Client: The target is a bacterial DNA alkylation repair protein, possibly just one domain of it: MAKARNVTKQSLEEEVRSALRWLKSHSTKSTLEGMARYAIPSDKAFGVAYKDMKMLGRLLGRDHELAATLWDTGVYEARMVASFVADPSQVTPAQMDRWCKDFDN

The starting binder is this nanobody: QVQLAESGGGLVQPGGSLRLSCSASGGTDYLIDMGWYRQAPGKQRELVASIPVLRPSRTNYADSVKGRFTISRDNVEKRVYLEMNNLKPEDTAVYYCNARSLKDSYWGQGTQVTVSS

In silico complex, binder last:
Amino acid sequence: MAKARNVTKQSLEEEVRSALRWLKSHSTKSTLEGMARYAIPSDKAFGVAYKDMKMLGRLLGRDHELAATLWDTGVYEARMVASFVADPSQVTPAQMDRWCKDFDN
Amino acid sequence: QVQLAESGGGLVQPGGSLRLSCSASGGTDYLIDMGWYRQAPGKQRELVASIPVLRPSRTNYADSVKGRFTISRDNVEKRVYLEMNNLKPEDTAVYYCNARSLKDSYWGQGTQVTVSS
Repeated sequence: MAKARNVTKQSLEEEVRSALRWLKSHSTKSTLEGMARYAIPSDKAFGVAYKDMKMLGRLLGRDHELAATLWDTGVYEARMVASFVADPSQVTPAQMDRWCKDFDN
Repeated sequence: QVQLAESGGGLVQPGGSLRLSCSASGGTDYLIDMGWYRQAPGKQRELVASIPVLRPSRTNYADSVKGRFTISRDNVEKRVYLEMNNLKPEDTAVYYCNARSLKDSYWGQGTQVTVSS
């Protein structure tokens, strides 16, 4: 029988660091320039295209704790990935409201 | 286009140990997991162990190897290992390294493990 999960707080932090490293490795100049045009602060973004953020979400799978940890980094792309990784059944109204306001629509 | 290369198979007595190694090369940026499957004569190929690339603490094992086999991965080198302890004759099989992406599954050519007196 395969184990379903063996996750600690330390392993979540390691997974977030790996996700951030993955995102940085997929930065492009054209995406950074696009973000500047739409007033996304460059000091809080890596410049990763939407398709790559979506791909990372699929590689990680759904995990609500991972999503919350990604969100707390404050990095634009990590918050986008957090929205792909979040478990809809575990999102609270307070969390949803907070996340929507933080995106700057 | 992922290429996998296995090593470490061989002949061992019951109760013995072996370590299998698999290296991955090519387009490995989009792998979901890597793992080991085995196929004994007259049986279907079965999962032995898997380890997610971005979430390596979430290993999975077949019930038949739990507590005896350990999968691990070198995060930098793109290698996966299978430590096999307390080997039994029923572990005799060809062991295949596997890597899985969202679109495709990639396989090595296999390495023979034989557990016999």

Where do they meet?

Consultant: On a mostly helical surface. Target Trp22, Met55, Leu59 and Leu60 form a hydrophobic patch, met by binder Tyr30 in CDR1, Leu54 in CDR2 and Leu102 in CDR3. Nearby, target Glu15 and the loop residue Asp63 form salt bridges with binder Arg55 and Arg58 in CDR2. Numbering runs sequentially along each chain, without an antibody scheme. The structures and binding effects are all model predictions, so experiments might show something different.

Client: What does Thr59→Arg do in the binder's CDR2?

Consultant: Predicted binding is about the same. Neither threonine nor arginine holds a contact with the target, so the added charge appears to have no partner. Binder Leu54 picks up packing against target Trp22, with no evident benefit. The starting design remains the current lead.

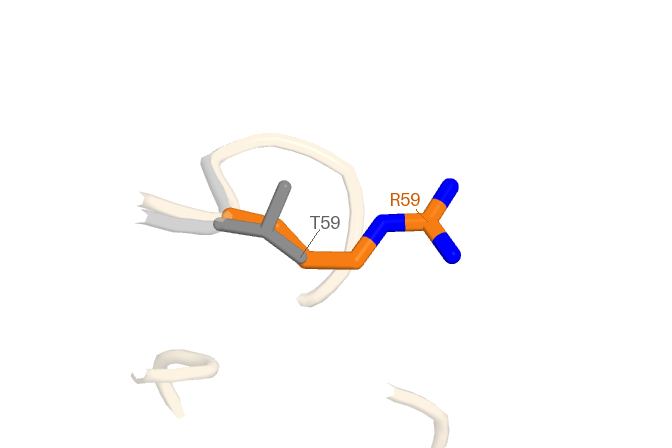
Thr59→Arg, with the old side chain gray and the new one orange; target residues, blue in close-ups, are too distant to appear here. Dashes in these pictures mark polar contacts in a single prediction; only those that persist from model to model count as bonds in the text.

Client: And Arg58→Asp, next door in the binder?

Consultant: Predicted binding is far weaker. The arginine pairs with target Glu15 and Asp63, whereas the aspartate design has no reliable placement on the target. A likely reason is that the edit both removes the salt bridges and puts a negative charge beside acidic residues.

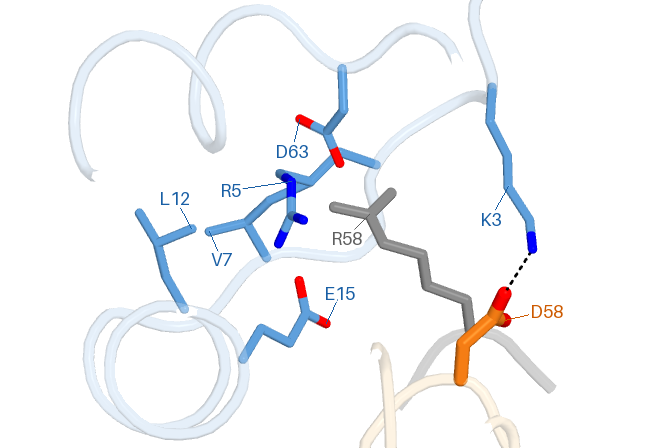
Arg58→Asp near target Arg5, Glu15 and Asp63.

Client: What about Leu31→Ile in CDR1 together with Arg58→Asn?

Consultant: The pair gives much weaker predicted binding. Binder Leu31 only grazes target Leu59, while binder Arg58 supplies salt bridges that neutral asparagine cannot. No dependable complex emerges. The lost charge is a plausible cause, but the effects of the two edits cannot be separated.

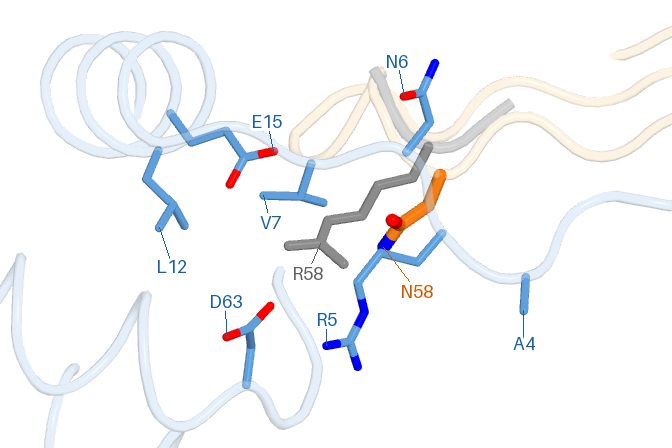
Arg58→Asn, laid onto the earlier design's pose, near target Leu12, Glu15 and Asp63.

Client: How does Asp29→Gln in CDR1 fare?

Consultant: It is predicted to bind far more weakly. Binder Asp29 hydrogen-bonds to target Trp22 through its backbone, and with glutamine the binder's position becomes uncertain. Glutamine has the same backbone atoms, so that contact does not explain the loss.

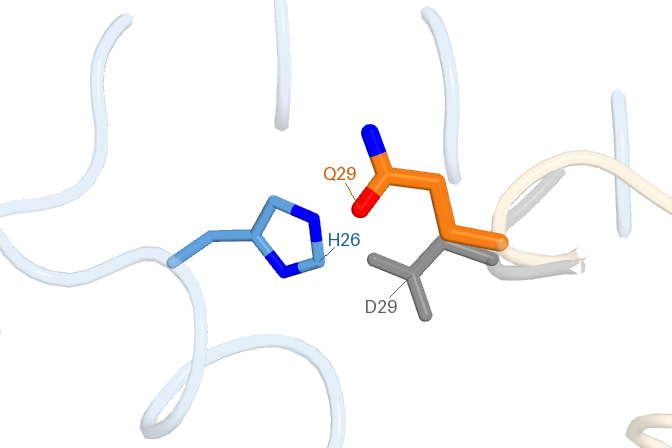
Asp29→Gln beside target His26.

Client: Suppose the binder takes Arg58→Gly?

Consultant: Predicted binding weakens sharply. Glycine has no side chain to reach target Glu15 and Asp63, and no convincing bound arrangement remains. Extra flexibility in CDR2 may add to the cost of losing the salt bridges.

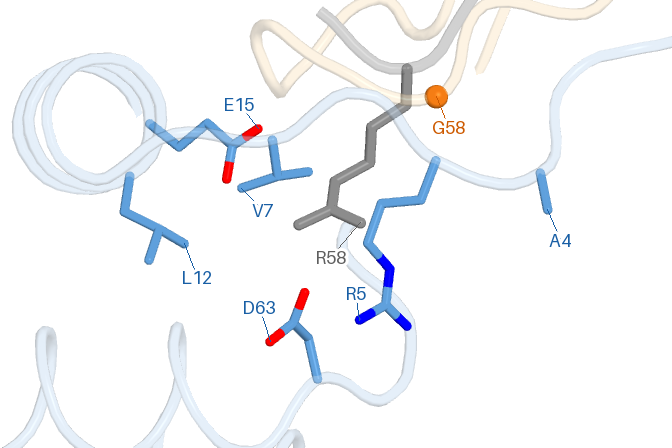
Arg58→Gly, laid onto the earlier design's pose, near target Val7, Glu15 and Asp63.

Client: What happens with Tyr30→Trp in CDR1?

Consultant: There is little change in predicted binding. Tyrosine rests against target Trp22 and Met55. The larger tryptophan keeps both and reaches target His26, while binder Leu54 adds contact with target Trp22. Either aromatic ring seems to fit, but the extra contact brings no clear advantage, so tyrosine stays.

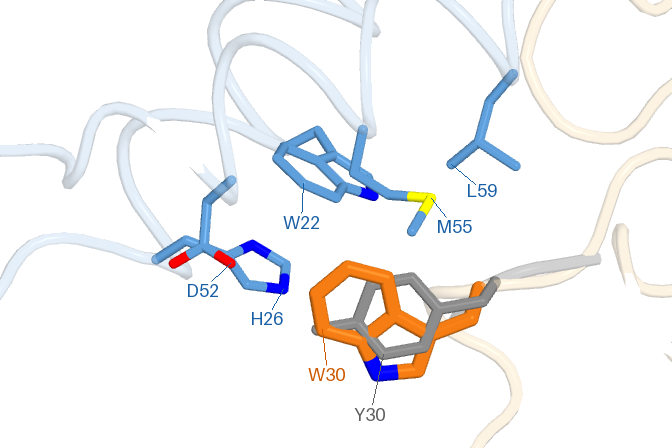
Tyr30→Trp among target Trp22, His26 and Met55.

Client: And Leu54→Ile in CDR2?

Consultant: Binding is predicted to be far weaker. The leucine nestles against target Leu59 and Leu60, but the isoleucine design cannot be placed with confidence. These side chains are equal in size and both hydrophobic, which points to shape: isoleucine branches closer to the backbone and may disturb the packing or the loop.

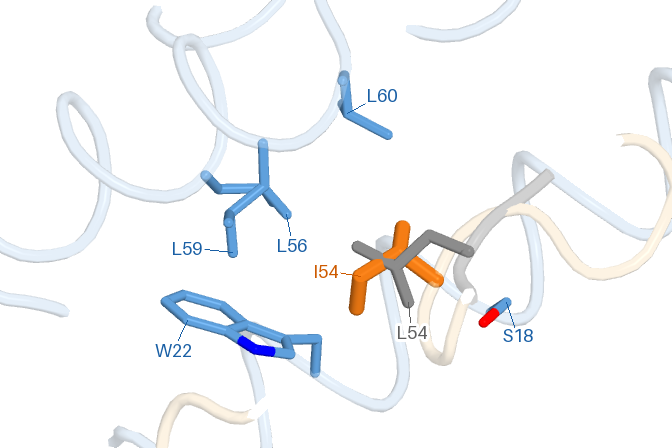
Leu54→Ile facing target Trp22, Leu59 and Leu60.

Client: What does Arg55→Asn do in the same loop?

Consultant: It greatly weakens predicted binding. Binder Arg55 lies against target Glu15, Leu60, Asp63 and Leu66, forms salt bridges with the acids, and hydrogen-bonds to the backbone of target Leu60. Short, neutral asparagine probably cannot supply that mix of reach and charge, and the design has no trustworthy pose.

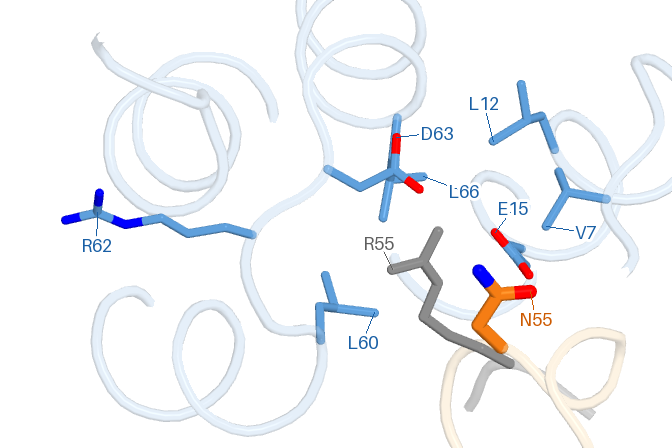
Arg55→Asn, laid onto the earlier design's pose, among target Glu15, Leu60, Asp63 and Leu66.

Client: How about Arg55→Tyr?

Consultant: Predicted binding is again much weaker, with no well-defined complex. Tyrosine offers bulk for packing but cannot replace the salt bridges to target Glu15 and Asp63. Taken with the asparagine result, this suggests that size or hydrogen bonding without positive charge is insufficient here.

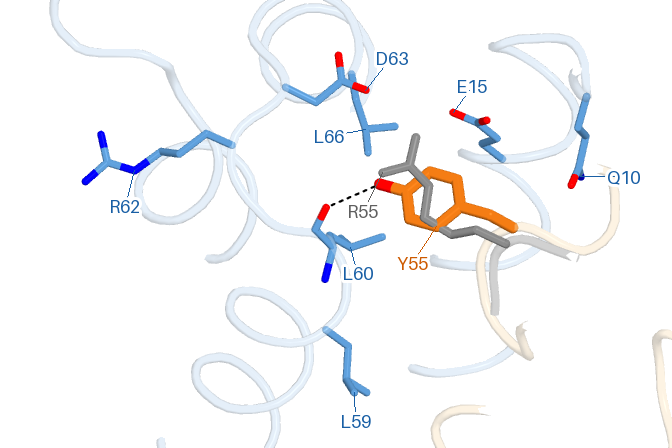
Arg55→Tyr among target Glu15, Leu60, Asp63 and Leu66.

Client: What comes of Ile32→Trp in CDR1?

Consultant: A large drop in predicted binding. Isoleucine only brushes target Leu59, and with tryptophan the binder finds no reliable position. The bulky double ring may not fit the available space. The starting design is still the current lead.

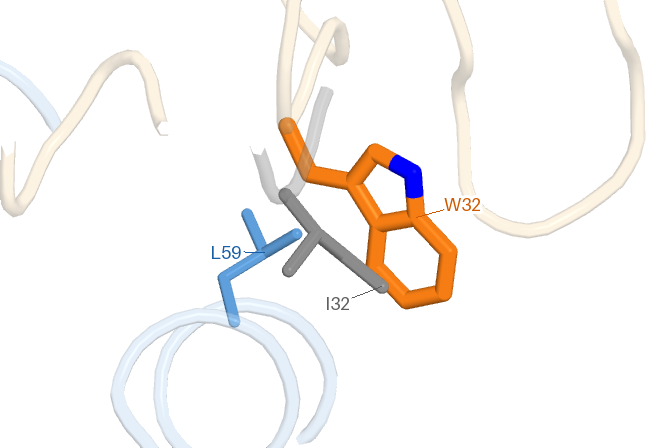
Ile32→Trp beside target Leu59.

Client: And Ser57→Thr in CDR2?

Consultant: Predicted binding holds roughly level. Serine lightly touches target Val7, Ser11 and Glu15. Threonine, with its extra methyl group, settles against target Ser11, and binder Leu54 again meets target Trp22. The edit seems tolerated, but it is not carried forward.

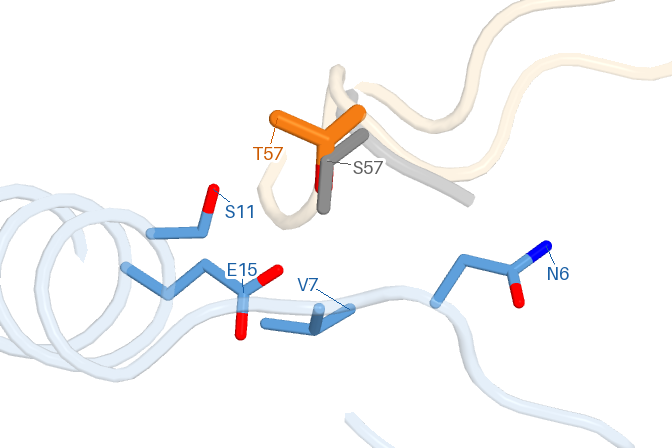
Ser57→Thr near target Val7, Ser11 and Glu15.

Client: What comes of Ile32→Tyr in CDR1?

Consultant: Predicted binding is stronger, and this design becomes the current lead. Tyrosine turns a glancing touch on target Leu59 into real packing. A single ring may fill space that isoleucine leaves open and tryptophan overfills. Binder Leu54 also gains target Trp22, but that happens in designs with unchanged predicted binding too, so the tyrosine contact is the likelier explanation.

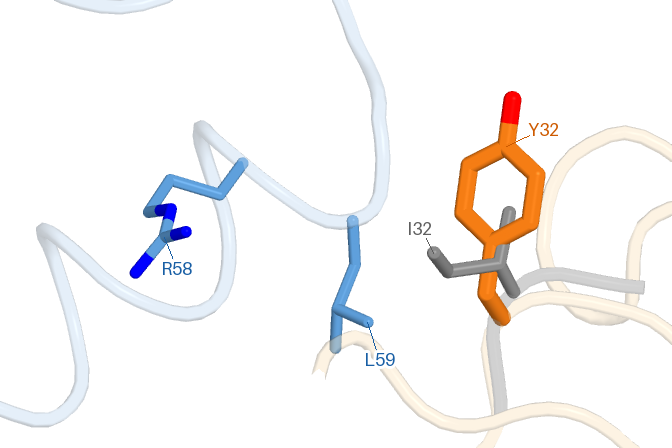
Ile32→Tyr beside target Arg58 and Leu59.

Client: On that design, what about Asp29→Gln in CDR1 with Ser101→Thr in CDR3?

Consultant: Together they strengthen predicted binding, and both join the current lead. Binder Asp29, which by now rests on target His26 as well as hydrogen-bonding to target Trp22, gives way to a glutamine that merely skims Trp22. Binder position 101 has no lasting target contact before or after. Elsewhere, binder Pro56 gains packing against target Glu15, and the backbone of binder Ser57 hydrogen-bonds to that glutamate.

The benefit may therefore be indirect, and neither edit can take the credit. Asp29→Gln alone makes the starting design's predicted binding far weaker, so its effect seems to depend on binder Tyr32, Thr101 or both.

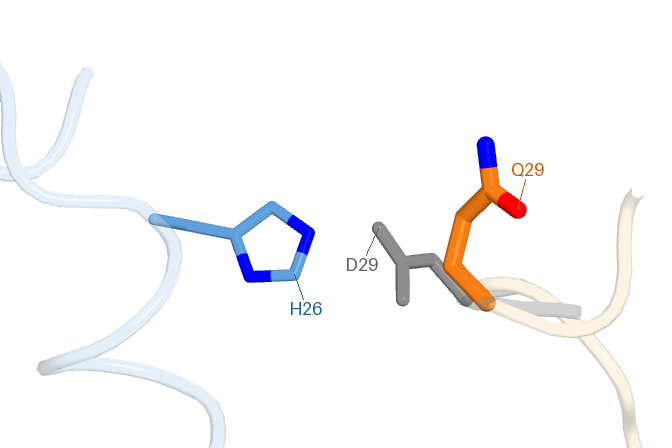
Asp29→Gln next to target His26.

Client: How does Leu54→Met in CDR2 compare?

Consultant: It is predicted to bind more weakly. Leucine now sits against target Trp22, Leu59 and Leu60. Methionine keeps Trp22 and Leu59 and adds target Ser18, Ala19 and Leu56, but loses Leu60. The wider reach of a flexible chain apparently does not make up for leucine's fit, so leucine stays.

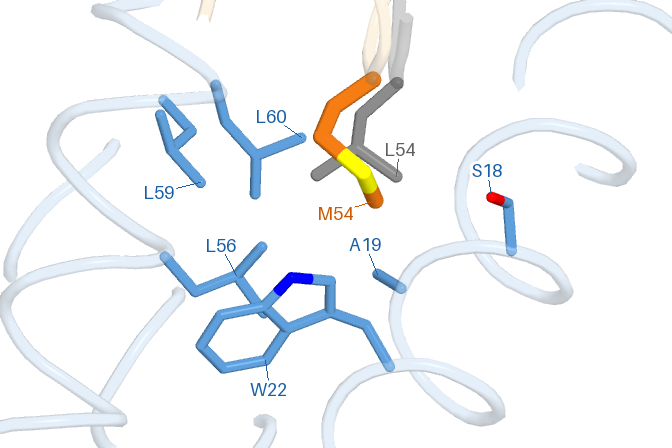
Leu54→Met among target Ser18, Ala19, Trp22, Leu56, Leu59 and Leu60.

Client: What does Tyr30→Pro do in CDR1?

Consultant: It makes predicted binding stronger and is carried into the current lead. Tyrosine lies against target Trp22 and Met55, while proline keeps Met55 and trades Trp22 for target Leu59. Its compact, nonpolar ring may suit that surface, and its restricted backbone may help hold the loop in a suitable shape.

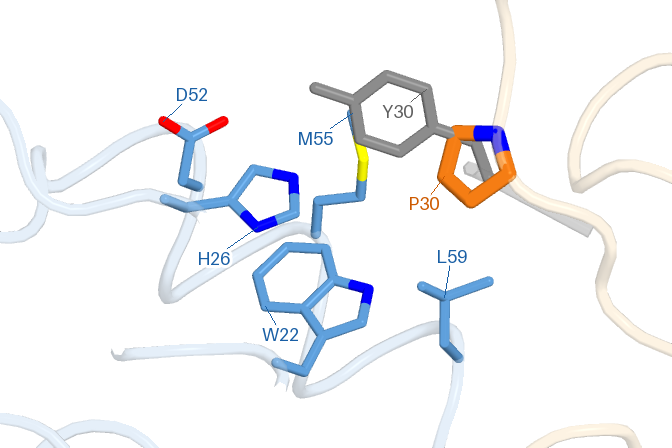
Tyr30→Pro near target Trp22, Met55 and Leu59.

Client: And Leu54→Trp in CDR2?

Consultant: Weaker predicted binding results, so the edit is dropped. Tryptophan retains target Trp22 and Leu59 and adds target Ser18, but, like methionine, it loses target Leu60. With the isoleucine result, this suggests that the position depends on leucine's particular shape as well as its hydrophobicity.

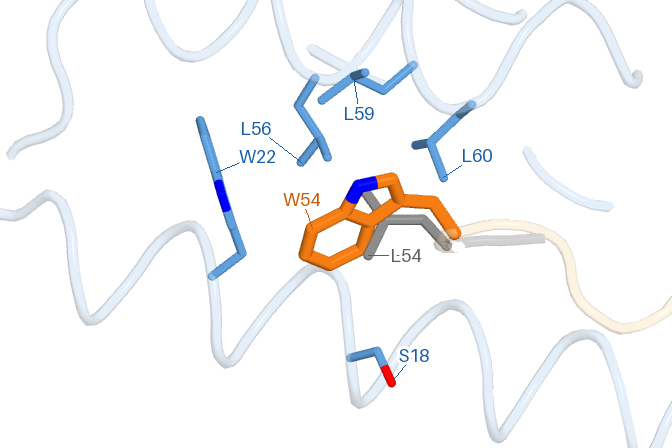
Leu54→Trp among target Ser18, Trp22, Leu59 and Leu60.

Client: What about Arg58→Leu in the binder's CDR2?

Consultant: Predicted binding is essentially unchanged. In the current lead, this arginine forms a salt bridge with target Asp63 and a hydrogen bond to the backbone of target Arg62. Leucine gives those up and leans on target Arg5. That packing may compensate, or this background, where the arginine no longer pairs with target Glu15, may need its charge less than the starting design does. The arginine is retained.

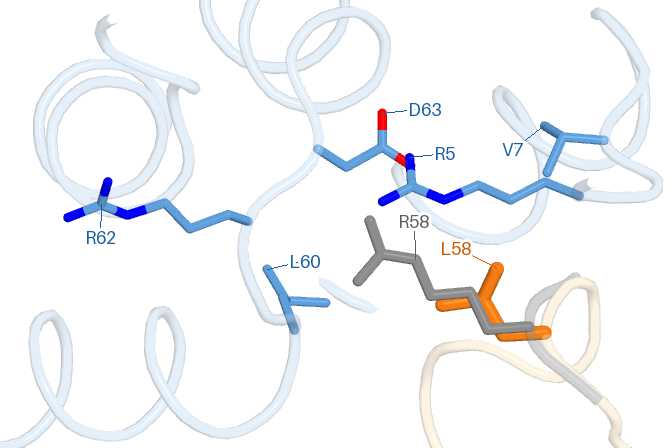
Arg58→Leu near target Arg5, Arg62 and Asp63.

Client: How do Pro30→Trp and Arg58→Glu fare together in the binder?

Consultant: Predicted binding is far weaker, and neither edit is kept. Proline's packing against target Met55 and Leu59 and arginine's bonds to target Arg62 and Asp63 are removed, with no credible pose to show what replaces them. Repulsion between glutamate and target Asp63 would fit the earlier aspartate result, but losing proline may also matter, and this design cannot separate the two.

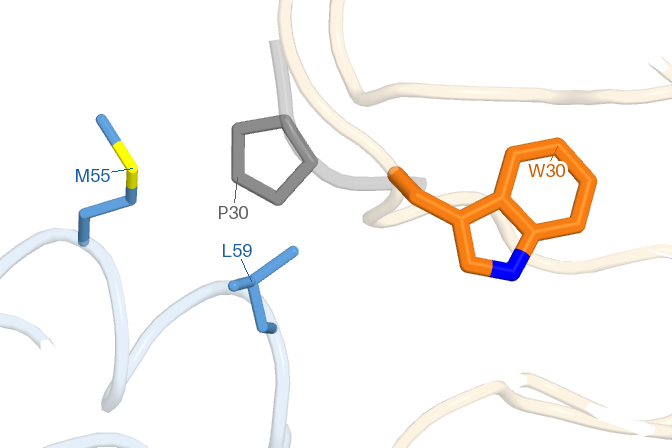
Pro30→Trp, laid onto the earlier design's pose, beside target Met55 and Leu59.

Client: Which design is best overall?

Consultant: The one carrying Asp29→Gln, Tyr30→Pro, Ile32→Tyr and Ser101→Thr. Its predicted binding is far stronger than the starting design's, and its interface is modelled with confidence. Its sequence is: QVQLAESGGGLVQPGGSLRLSCSASGGTQPLYDMGWYRQAPGKQRELVASIPVLRPSRTNYADSVKGRFTISRDNVEKRVYLEMNNLKPEDTAVYYCNARTLKDSYWGQGTQVTVSS

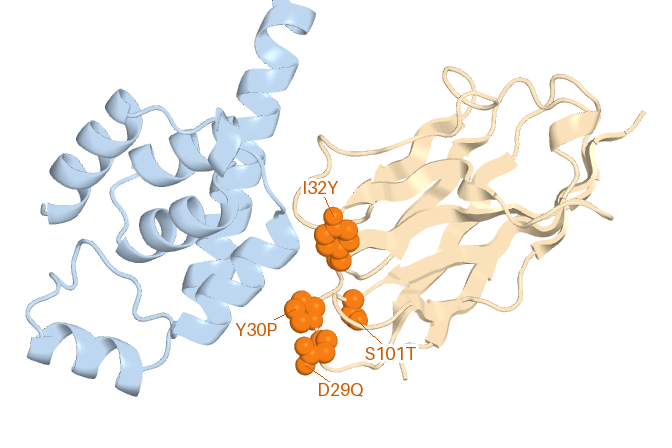
The whole final complex, with the target pale blue, the binder pale orange and the side chains that differ from the start as orange spheres.

Client: So what does this target want from a binder?

Consultant: The predictions favor positive charge facing target Glu15 and Asp63, above all from binder Arg55, which combines salt bridges, packing and a hydrogen bond to the target's backbone. Binder Pro56 and Ser57 support it by engaging target Glu15. Arginine also suits binder position 58, although leucine does about as well in the best design.

On the hydrophobic patch, they favor closely fitted side chains around target Leu59: proline at binder position 30, tyrosine at 32 and leucine at 54, which also reaches target Trp22 and Leu60. Binder Leu102 lies against target Arg58 and Leu59, though no edit tests it. Binder Gln29 and Thr101 are supported only as a pair, with Tyr32 present.

In the binder, the predictions argue against replacing Arg55 or Leu54, putting tryptophan at 32, or placing an acidic residue or glycine at 58. They also suggest judging each edit in its own background, because extra contacts alone do not ensure stronger predicted binding.